# Fitting a nanobody to an acidic helical face of a Bacillales transferase

This site on a transferase from Bacillales posed a problem of charge and shape. Its helical face was rich in glutamates, but among them lay basic side chains, a leucine, a phenylalanine and two adjacent glycines. A binder had to compensate for the charges it covered while following an uneven surface. All structures and binding effects described here were computed, and none was tested experimentally.

Target sequence: MIYNFEGQKPDVHESVYLAPNTYIIGNVKLEADVSIWFNSVLRGDNDSIKIGTGTNVQEGTMIHVDEGYPVTIGQNVTIGHNCVIHGCTIEDGALIGMGAIILNGAQIKAGAVIAAGAVVGENKVIEGNMLAAGVPARTLKPVQEELQERILGGAEFYRKNALKFRRAGIL

Starting binder, a 117-residue nanobody: DVQLVESGGGVVQPGGSLRLSCVASGYTFDDYSLGWYRQAPGKEREKVAHIINEYIIRYADSAKGRFTISRDESKNTVYLQMNSLRPEDTAAYYCRALSLLTGDKYWGQGTLVTVSS

Structure prediction before any mutation:
Amino acid sequence: MIYNFEGQKPDVHESVYLAPNTYIIGNVKLEADVSIWFNSVLRGDNDSIKIGTGTNVQEGTMIHVDEGYPVTIGQNVTIGHNCVIHGCTIEDGALIGMGAIILNGAQIKAGAVIAAGAVVGENKVIEGNMLAAGVPARTLKPVQEELQERILGGAEFYRKNALKFRRAGIL
Amino acid sequence: DVQLVESGGGVVQPGGSLRLSCVASGYTFDDYSLGWYRQAPGKEREKVAHIINEYIIRYADSAKGRFTISRDESKNTVYLQMNSLRPEDTAAYYCRALSLLTGDKYWGQGTLVTVSS
């Protein structure tokens, strides 16, 4: 479901896959080949949400913003199941593990991996190509080059899978 | 089983060009990241490039701007076009397939590239 709110209309590229029971509200821009999976909510009422080409937002993920804290997600990012993405920046090729919580002002740099269930605190910066984990999250080690490659492969897997679901008429 | 056969190596002068080919069998192209690696004498094997599809391609810094990786799904072949070759590019070049589903890796036997005057 796509909703206008207070004069703000979502800008959804024609190639985007929106699974059933998804909600896209207000100031939201979804670029080409983005997929939003079942039960996810993107509420761009207090600021903007922008999601770059090829990014997948998996089931049950909640994306919200506060004034002065927009959400910007880069290209080929994977946002795992049941994440809370709130007022933060996530750069290209990053992986947000299922159940992670990313808070206002946090910056997840390119290729970083946030472990499942981690909580990245307000204004925390996770440097590129680093693995961070825990509550609160802290950087543990560099992400191995082969894992980076597989993460990008996972984003491509979701792009192809979205095409399959669209062709099956699951809209 | 995935099998990879490289070809196209040889001796070339500095500034020259070579095109390496790797023919693959035993899998569907869509489930693998395909790449080129190289190993100079006395050094560890290093990545040159990999390709998942025409939109997701990565190069090592040493290859960026000079080398181009591409694939032809109809021929199950991945290519490495090497331009502006330098003596430090001398190495055995290996094709690698990485299963995106299992993480299993498959290597070819390599093709030798020698850049010398």
């Amino acid at each position: 479901m796509i909703y206008n709110f207070e004069g703000q209309k979502p800008d959804v590229h024609e190639s985007v896959y929106l699974a059933p029971n998804t909600y896209i509200i207000g100031n939201v821009k979804l670029e080409a080949d983005v997929s939003i999976w079942f039960n996810s909510v993107l509420r761009g009422d207090n600021d903007s949400i922008k999601i770059g080409t090829g990014t997948n937002v998996q089931e049950g993920t909640m994306i919200h913003v506060d004034e002065g804290y927009p959400v910007t997600i880069g290209q080929n990012v994977t946002i795992g199941h049941n994440c809370v993405i709130h007022g933060c920046t996530i750069e290209d090729g990053a992986l947000i593990g299922m159940g992670a919580i990313i808070l206002n002002g946090a910056q997840i740099k390119a290729g970083a991996v946030i472990a499942a269930g981690a909580v990245v605190g307000e204004n925390k910066v996770i440097e590129g190509n680093m693995l961070a984990a825990g509550v609160p999250a802290r950087t543990l080690k560099p992400v191995q080059e082969e894992l980076q490659e597989r993460i990008l492969g996972g984003a491509e897997f979701y792009r192809k899978n979205a095409l399959k679901f669209r062709r099956a008429g699951i809209l | 089983d995935v099998q990879l056969v490289e070809s196209g190596g040889g001796v070339v002068q500095p500034g020259g060009s070579l095109r390496l080919s790797c023919v693959a069998s035993g899998y569907t192209f869509d489930d693998y990241s395909l790449g080129w690696y190289r190993q100079a004498p006395g050094k560890e094997r290093e990545k040159v490039a990999h390709i998942i599809n025409e939109y997701i391609i990565r190069y090592a810094d040493s290859a960026k701007g000079r080398f181009t990786i591409s694939r032809d799904e109809s021929k199950n072949t991945v290519y490495l076009q090497m331009n502006s070759l330098r003596p430090e590019d001398t190495a055995a070049y290996y094709c690698r397939a990485l299963s995106l589903l299992t993480g299993d890796k498959y290597w070819g036997q390599g093709t030798l590239v020698t850049v010398s005057s």

Residues are numbered sequentially along each chain, with no antibody numbering scheme.

In the starting model, binder Ser33, Lys47, His50, Arg96 and Leu98 converged on target Glu149. Binder Lys47 also paired with target Glu145, and binder Lys105 with target Glu146. The binder's CDR2 loop covered target Leu152 and Glu156, while CDR3 lay along target Arg150 and Gly153. Each variant was made from the running best and compared with it.

## The edges of the site

Given D30Q+Y55R+K105R, the model expected improved binding. In CDR2, binder Tyr55 had made no steady contact, whereas Arg55 formed a salt bridge with target Asp33 and lay against target Arg159, despite their like charges. In CDR1, Asp30 had grazed target Lys160, and Gln30 found no lasting partner. In CDR3, Arg105 kept the contact and salt bridge that lysine had made with target Glu146. The new ion pair was a plausible source of the gain, although the three substitutions were made together. This variant became the running best.

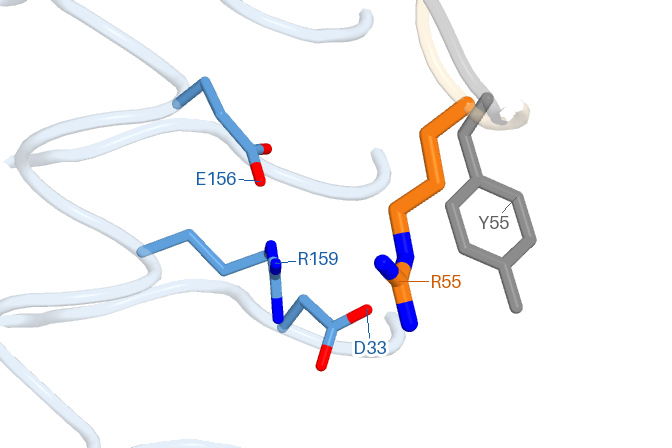
Y55R near target Asp33, Glu156 and Arg159, with the old side chain in gray, the new one in orange and the target's residues in blue. Each close-up shows one of several predicted models, with close polar atoms joined by dashes; only those that persist from model to model count as bonds in the text.

With Q30D+I52V+R55H, the modelled complex seemed far more loosely bound, and the binder could not be placed with confidence. Binder Gln30 had lacked a steady contact, but CDR2 residue Ile52 had rested on target Leu152, and Arg55 had paired with target Asp33. Valine is one carbon smaller than isoleucine, and histidine is shorter than arginine and mostly uncharged, so both contacts may have suffered. The variant was set aside.

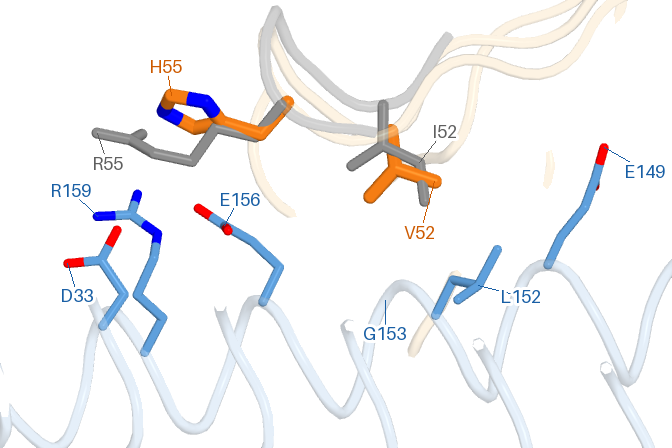
I52V and R55H near target Asp33, Leu152, Glu156 and Arg159.

## Around target Glu149

With H50R+R58F+L98N, the predicted association with the target deteriorated. Two of the new CDR2 contacts looked reasonable: binder Arg50 formed a salt bridge with target Glu149, which histidine had only leaned on, and Phe58 touched Glu149 as well as the target Leu152 that arginine had met. In CDR3, however, Asn98 lost the leucine's contacts with target Glu146 and Glu149.

The pose also shifted. Binder Gln30 gained a backbone hydrogen bond to target Lys160, but binder Ser33 and Arg96 lost their bonds to target Glu149, and binder Arg55 no longer lay against target Arg159. The new contacts apparently did not repay the disturbance, and the running best stayed.

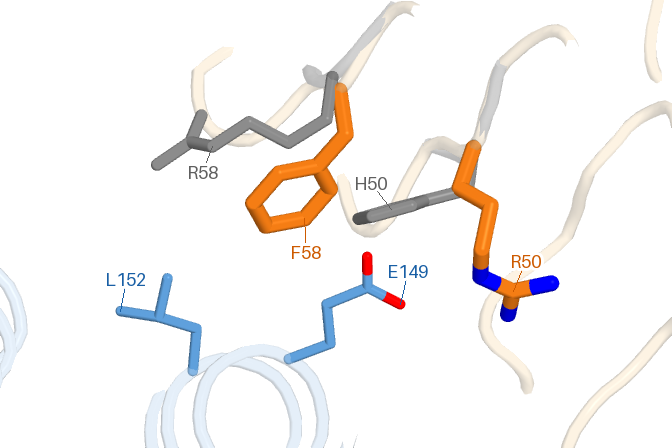
R58F and H50R near target Glu149 and Leu152, with the old binder laid onto the new pose.

Variant R96K+G103S, with both substitutions in CDR3, was predicted to be affinity-lowering. Binder Lys96 paired with target Glu146, where arginine had paired with Glu149. Binder Gly103 had only skimmed target Arg150, while Ser103 pressed against it and formed a hydrogen bond. Meanwhile, binder Leu100 and Leu101 both lost their backbone hydrogen bonds to that arginine. The serine may have displaced a better arrangement of the loop, though this pair could not separate the two effects. It was not carried forward.

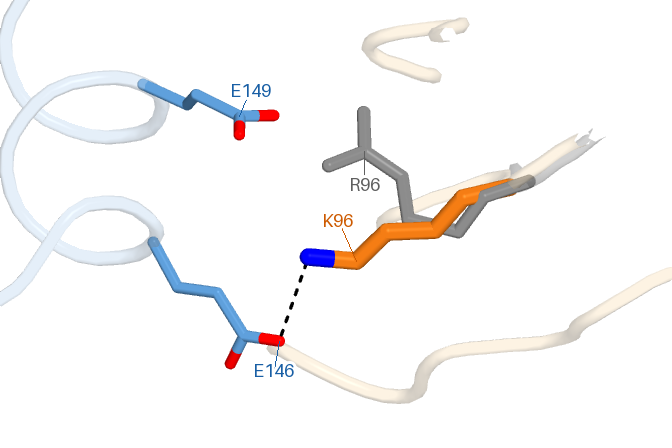
R96K near target Glu146 and Glu149.

Given S33Y+N53Y+R96N, the model expected greatly diminished binding and offered no reliable placement. Three polar contacts were at stake: the hydrogen bond from binder Ser33 in CDR1 to target Glu149, the one from binder Asn53 in CDR2 to target Glu156, and the salt bridge from binder Arg96 to Glu149. Two bulky rings probably crowded spaces that had suited small residues, while asparagine removed a helpful charge. The variant was dropped.

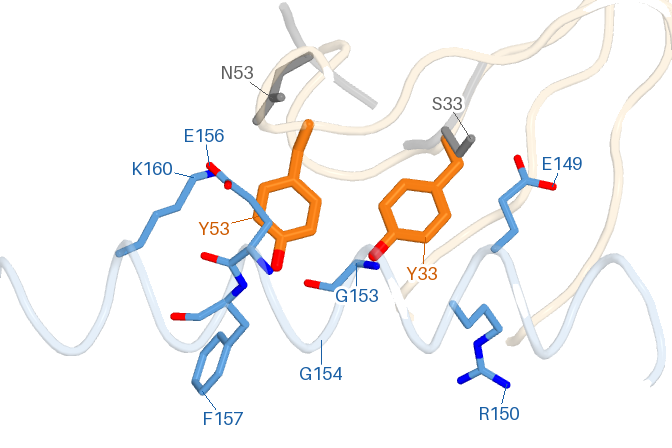
N53Y and S33Y near target Glu149, Gly153 and Glu156, with the variant laid onto the earlier design's pose.

## CDR1 and CDR3

With F29S+T102E, the complex seemed more tightly bound in the prediction. Neither phenylalanine nor serine at binder position 29 in CDR1 made steady contact with the target. At position 102 in CDR3, glutamate only brushed target Arg150, as threonine had. The contacts did not explain the gain, but both substitutions entered the running best.

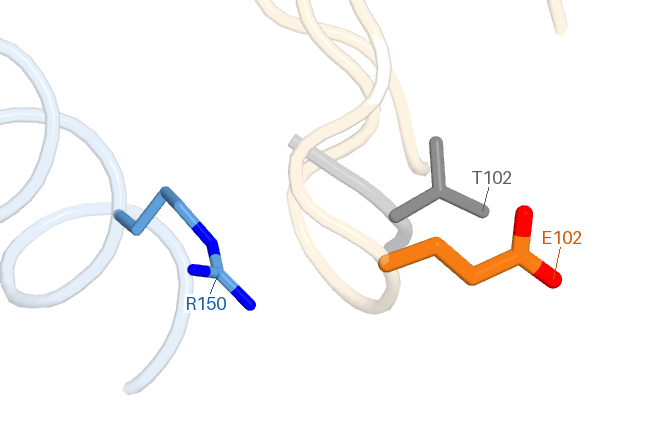
T102E near target Arg150.

With L98F+R105G, the computed association deteriorated sharply, leaving no trustworthy pose. Binder Leu98 had sat against target Glu146 and Glu149, and binder Arg105 had both touched Glu146 and formed a salt bridge with it. A rigid ring may have fitted poorly between the glutamates, while glycine gave up the ion pair and could have loosened CDR3. Neither substitution was kept.

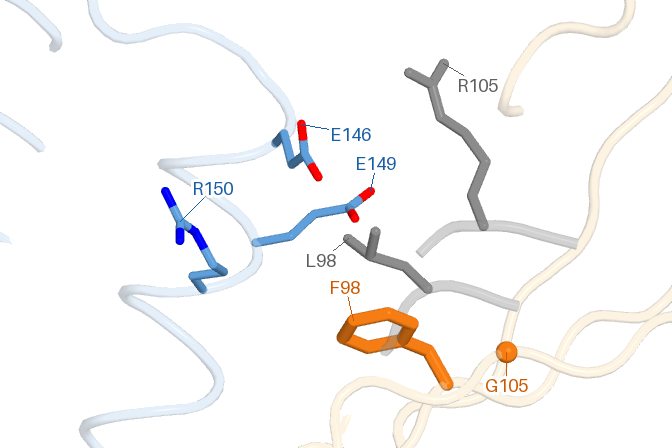
L98F and R105G near target Glu146, Glu149 and Arg150.

Variant S33H+L100E was predicted to be strongly affinity-lowering, and its position on the target was uncertain. Binder Ser33 had been in close, hydrogen-bonded contact with target Glu149. Binder Leu100 had covered target Arg150 and Gly153, with a backbone hydrogen bond to the arginine. Histidine may have been too large for the serine's space, and glutamate would have put a charge on a nonpolar patch of an already acidic face. The running best was unchanged.

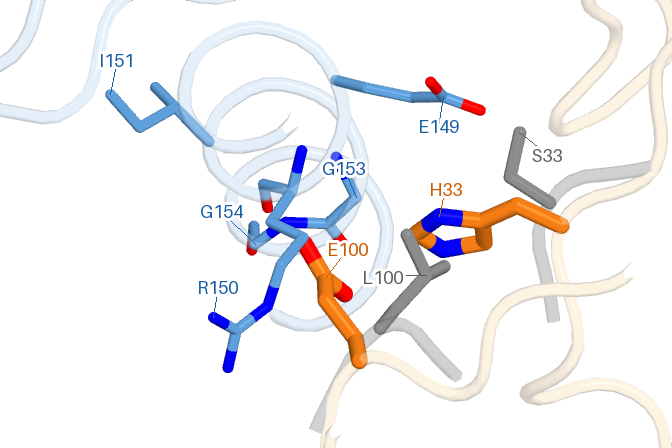
L100E and S33H near target Glu149, Arg150 and Gly153, with the variant laid onto the earlier design's pose.

Given S33R alone, the model expected much weaker binding and could not settle on a pose. An arginine beside target Glu149 was attractive in terms of charge, but it replaced a small binder serine that already touched and hydrogen-bonded to that glutamate. Together with the tyrosine and histidine variants, this suggested that room was the limit at position 33. Serine stayed.

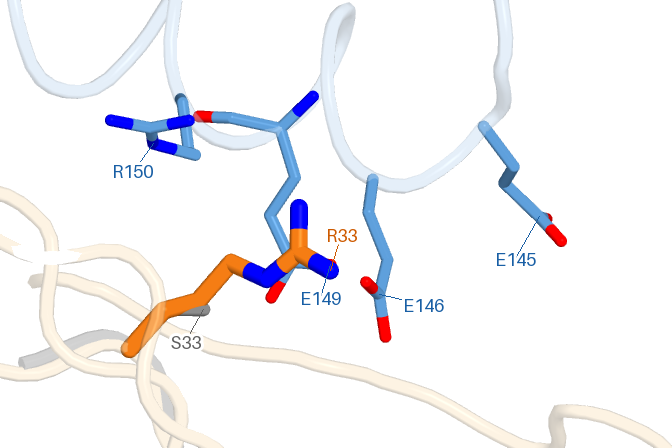
S33R near target Glu145, Glu146, Glu149 and Arg150, with the variant laid onto the earlier design's pose.

## The loop bearing target Asp33

With R55H alone, the modelled complex seemed more loosely bound. Binder His55 made only a glancing contact with target Asn76, giving up the arginine's salt bridge to target Asp33 and its contact with target Arg159. Binder Ile52 gained a contact with target Glu156, but that did not offset the change. Reaching Asp33 appeared to be worth the nearby like charge, and Arg55 was retained.

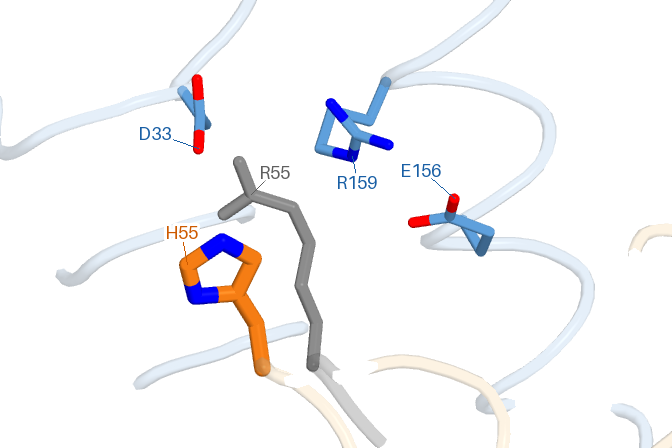
R55H near target Asp33, Glu156 and Arg159.

## CDR3 along the helical face

With L98R, the predicted association deteriorated greatly, and no dependable complex emerged. Binder Leu98 had lain against target Glu146 and Glu149, which might have seemed to invite a positive charge. Yet glutamates also have nonpolar stems that a leucine can cover, and an arginine here would have been close to both binder Arg96 and target Arg150. Poor fit or repulsion could have explained the loss, and leucine remained.

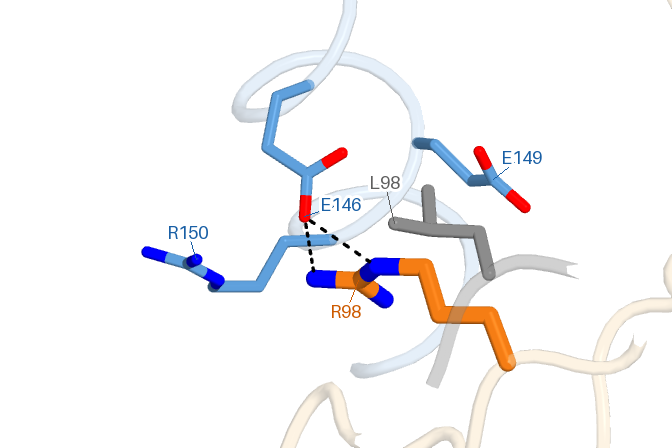
L98R near target Glu146, Glu149 and Arg150.

Variant L100F was predicted to be strongly affinity-enhancing. Binder Phe100 kept the backbone hydrogen bond to target Arg150 and the contact with target Gly153, while its side chain lay against target Glu156 instead of Arg150. Glycine leaves a flat, exposed patch on a helix, which an aromatic ring probably covered better than a branched leucine.

The effect spread across the interface. Binder Ile52 gained contacts with target Gly153 and Glu156, and framework residue Lys47 gained a salt bridge with target Glu149, although binder Arg55 stopped resting on target Arg159. This single substitution gave the new running best.

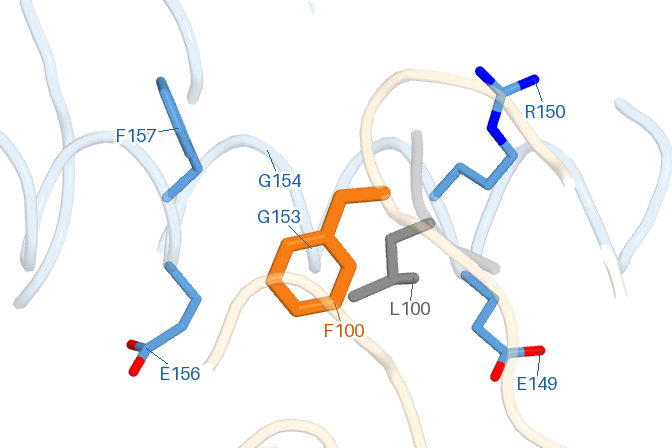
L100F near target Arg150, Gly153, Gly154, Glu156 and Phe157.

Given R96K alone, the model expected essentially unaltered binding. As before, binder Lys96 formed its salt bridge with target Glu146 instead of Glu149, so either glutamate seemed an acceptable partner. This pointed to G103S as the likelier cause of the earlier loss with R96K+G103S, though the surrounding sequence had since changed. The running best kept Arg96.

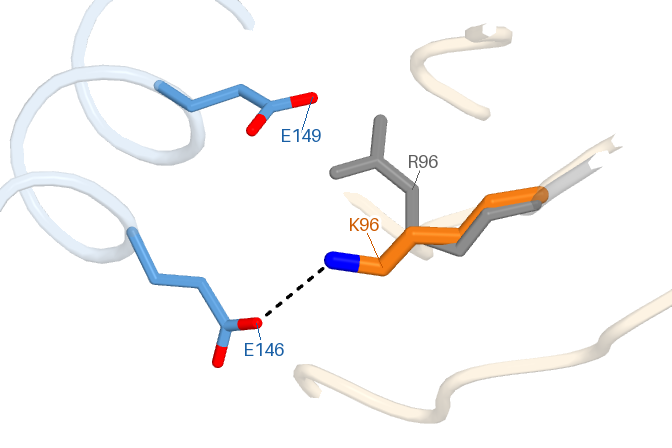
R96K near target Glu146 and Glu149.

## CDR2 and its neighbours

With S33K+H50R, the complex seemed far more loosely bound in the model, with no credible pose. Binder Ser33 and His50 had both touched target Glu149, the serine through a hydrogen bond. That glutamate was already paired with binder Lys47 and Arg96, so two more long cations probably brought crowding and mutual repulsion. The variant was discarded.

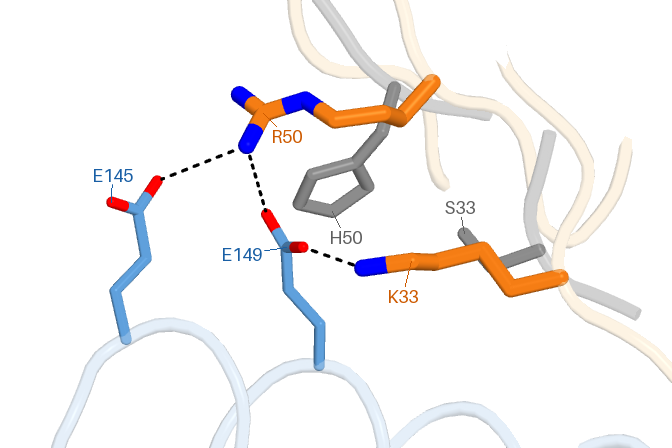
H50R and S33K near target Glu145 and Glu149.

With I52L+L98N, the expected association deteriorated steeply, and the binder's placement became unreliable. Binder Ile52 had by then been nestled among target Glu149, Leu152, Gly153 and Glu156, and binder Leu98 against target Glu146, Glu149 and Arg150. Leucine branches at a different carbon from isoleucine and may have fitted less well, while Asn98 had already failed to hold contact in an earlier variant. Either could have been responsible, and neither was adopted.

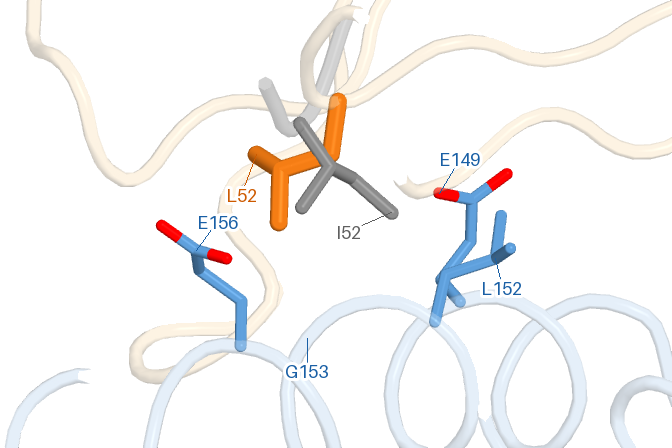
I52L near target Glu149, Leu152, Gly153 and Glu156.

Variant R58N was predicted to be affinity-preserving. In the running best, binder Arg58 only skirted target Glu145 and Gln148, and Asn58 kept just a faint contact with Glu145. The salt bridge between binder Lys47 and target Glu149 disappeared at no evident cost. Position 58 therefore seemed peripheral in this pose, and the running best stayed as it was.

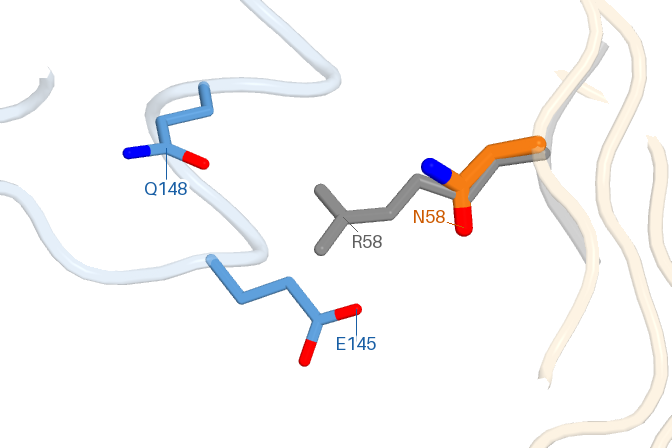
R58N near target Glu145 and Gln148.

Given Q30E+I52R+L98T, the model expected severely diminished binding and gave no convincing pose. Binder Gln30 had made a backbone hydrogen bond to target Lys160, which glutamate could in principle have kept. The other substitutions looked more disruptive: Arg52 put a long, charged side chain in the isoleucine's snug place by target Leu152 and Gly153, and Thr98 offered less nonpolar surface to target Glu146, Glu149 and Arg150. Their separate effects were unresolved, and the variant was not kept.

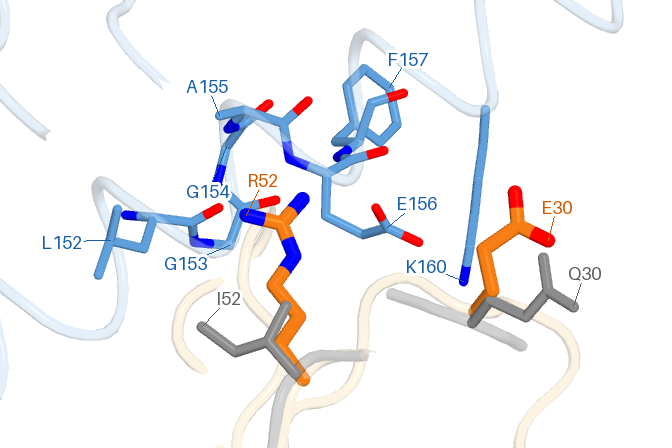
I52R and Q30E near target Leu152, Gly153, Glu156 and Lys160, with the variant laid onto the earlier design's pose.

## What the predictions favored at this site

The best design overall carried F29S+D30Q+Y55R+L100F+T102E+K105R. It had a confidently modelled interface and was predicted to bind far better than the starting nanobody.

Its sequence: DVQLVESGGGVVQPGGSLRLSCVASGYTSQDYSLGWYRQAPGKEREKVAHIINERIIRYADSAKGRFTISRDESKNTVYLQMNSLRPEDTAAYYCRALSFLEGDRYWGQGTLVTVSS

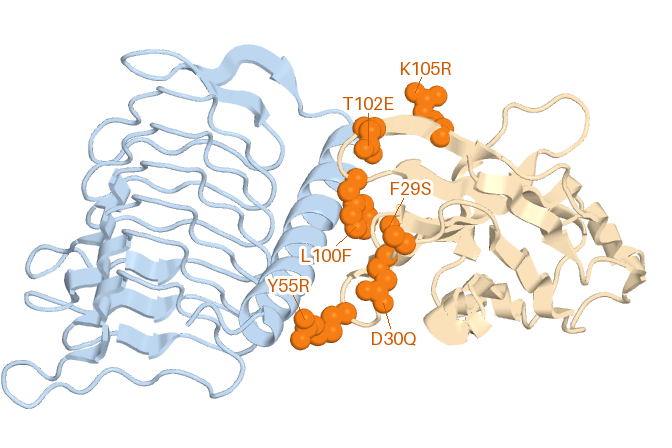
The whole final complex, with the target in pale blue, the binder in pale orange and the side chains that differ from the start as orange spheres.

The predictions favored a close-fitting, largely nonpolar centre. The clearest gain came from an aromatic ring at binder position 100, over target Gly153 and Glu156. Binder Ile52 and Leu98 completed that centre, and every variant that replaced either fared worse, although only L98R was tested alone. Target Arg150 was held by backbone hydrogen bonds from binder Phe100 and Leu101, and the variant that traded the backbone bonds at these positions for a serine contact lost ground.

Around the centre, the models favored small polar residues and well-spaced positive charges. Binder Ser33 hydrogen-bonded to target Glu149, and binder Asn53 to target Glu156. Binder Arg55 reached target Asp33, Lys47 met target Glu145 and Glu149, and Arg105 met target Glu146, while position 96 accepted arginine or lysine. At the rim, binder Gln30 and framework Glu73 engaged target Lys160, binder Asp31 and Leu101 touched target Phe157, and position 58 tolerated asparagine.

The predictions argued against enlarging binder Ser33, shortening Arg55 to histidine, or placing charges at positions 52, 98 and 100, with the evidence at 52 and 100 coming only from combined substitutions. Acidic as this face was, extra cations crowded around target Glu149 were disfavored, and positive charge appeared to help where it had room to reach a partner of its own.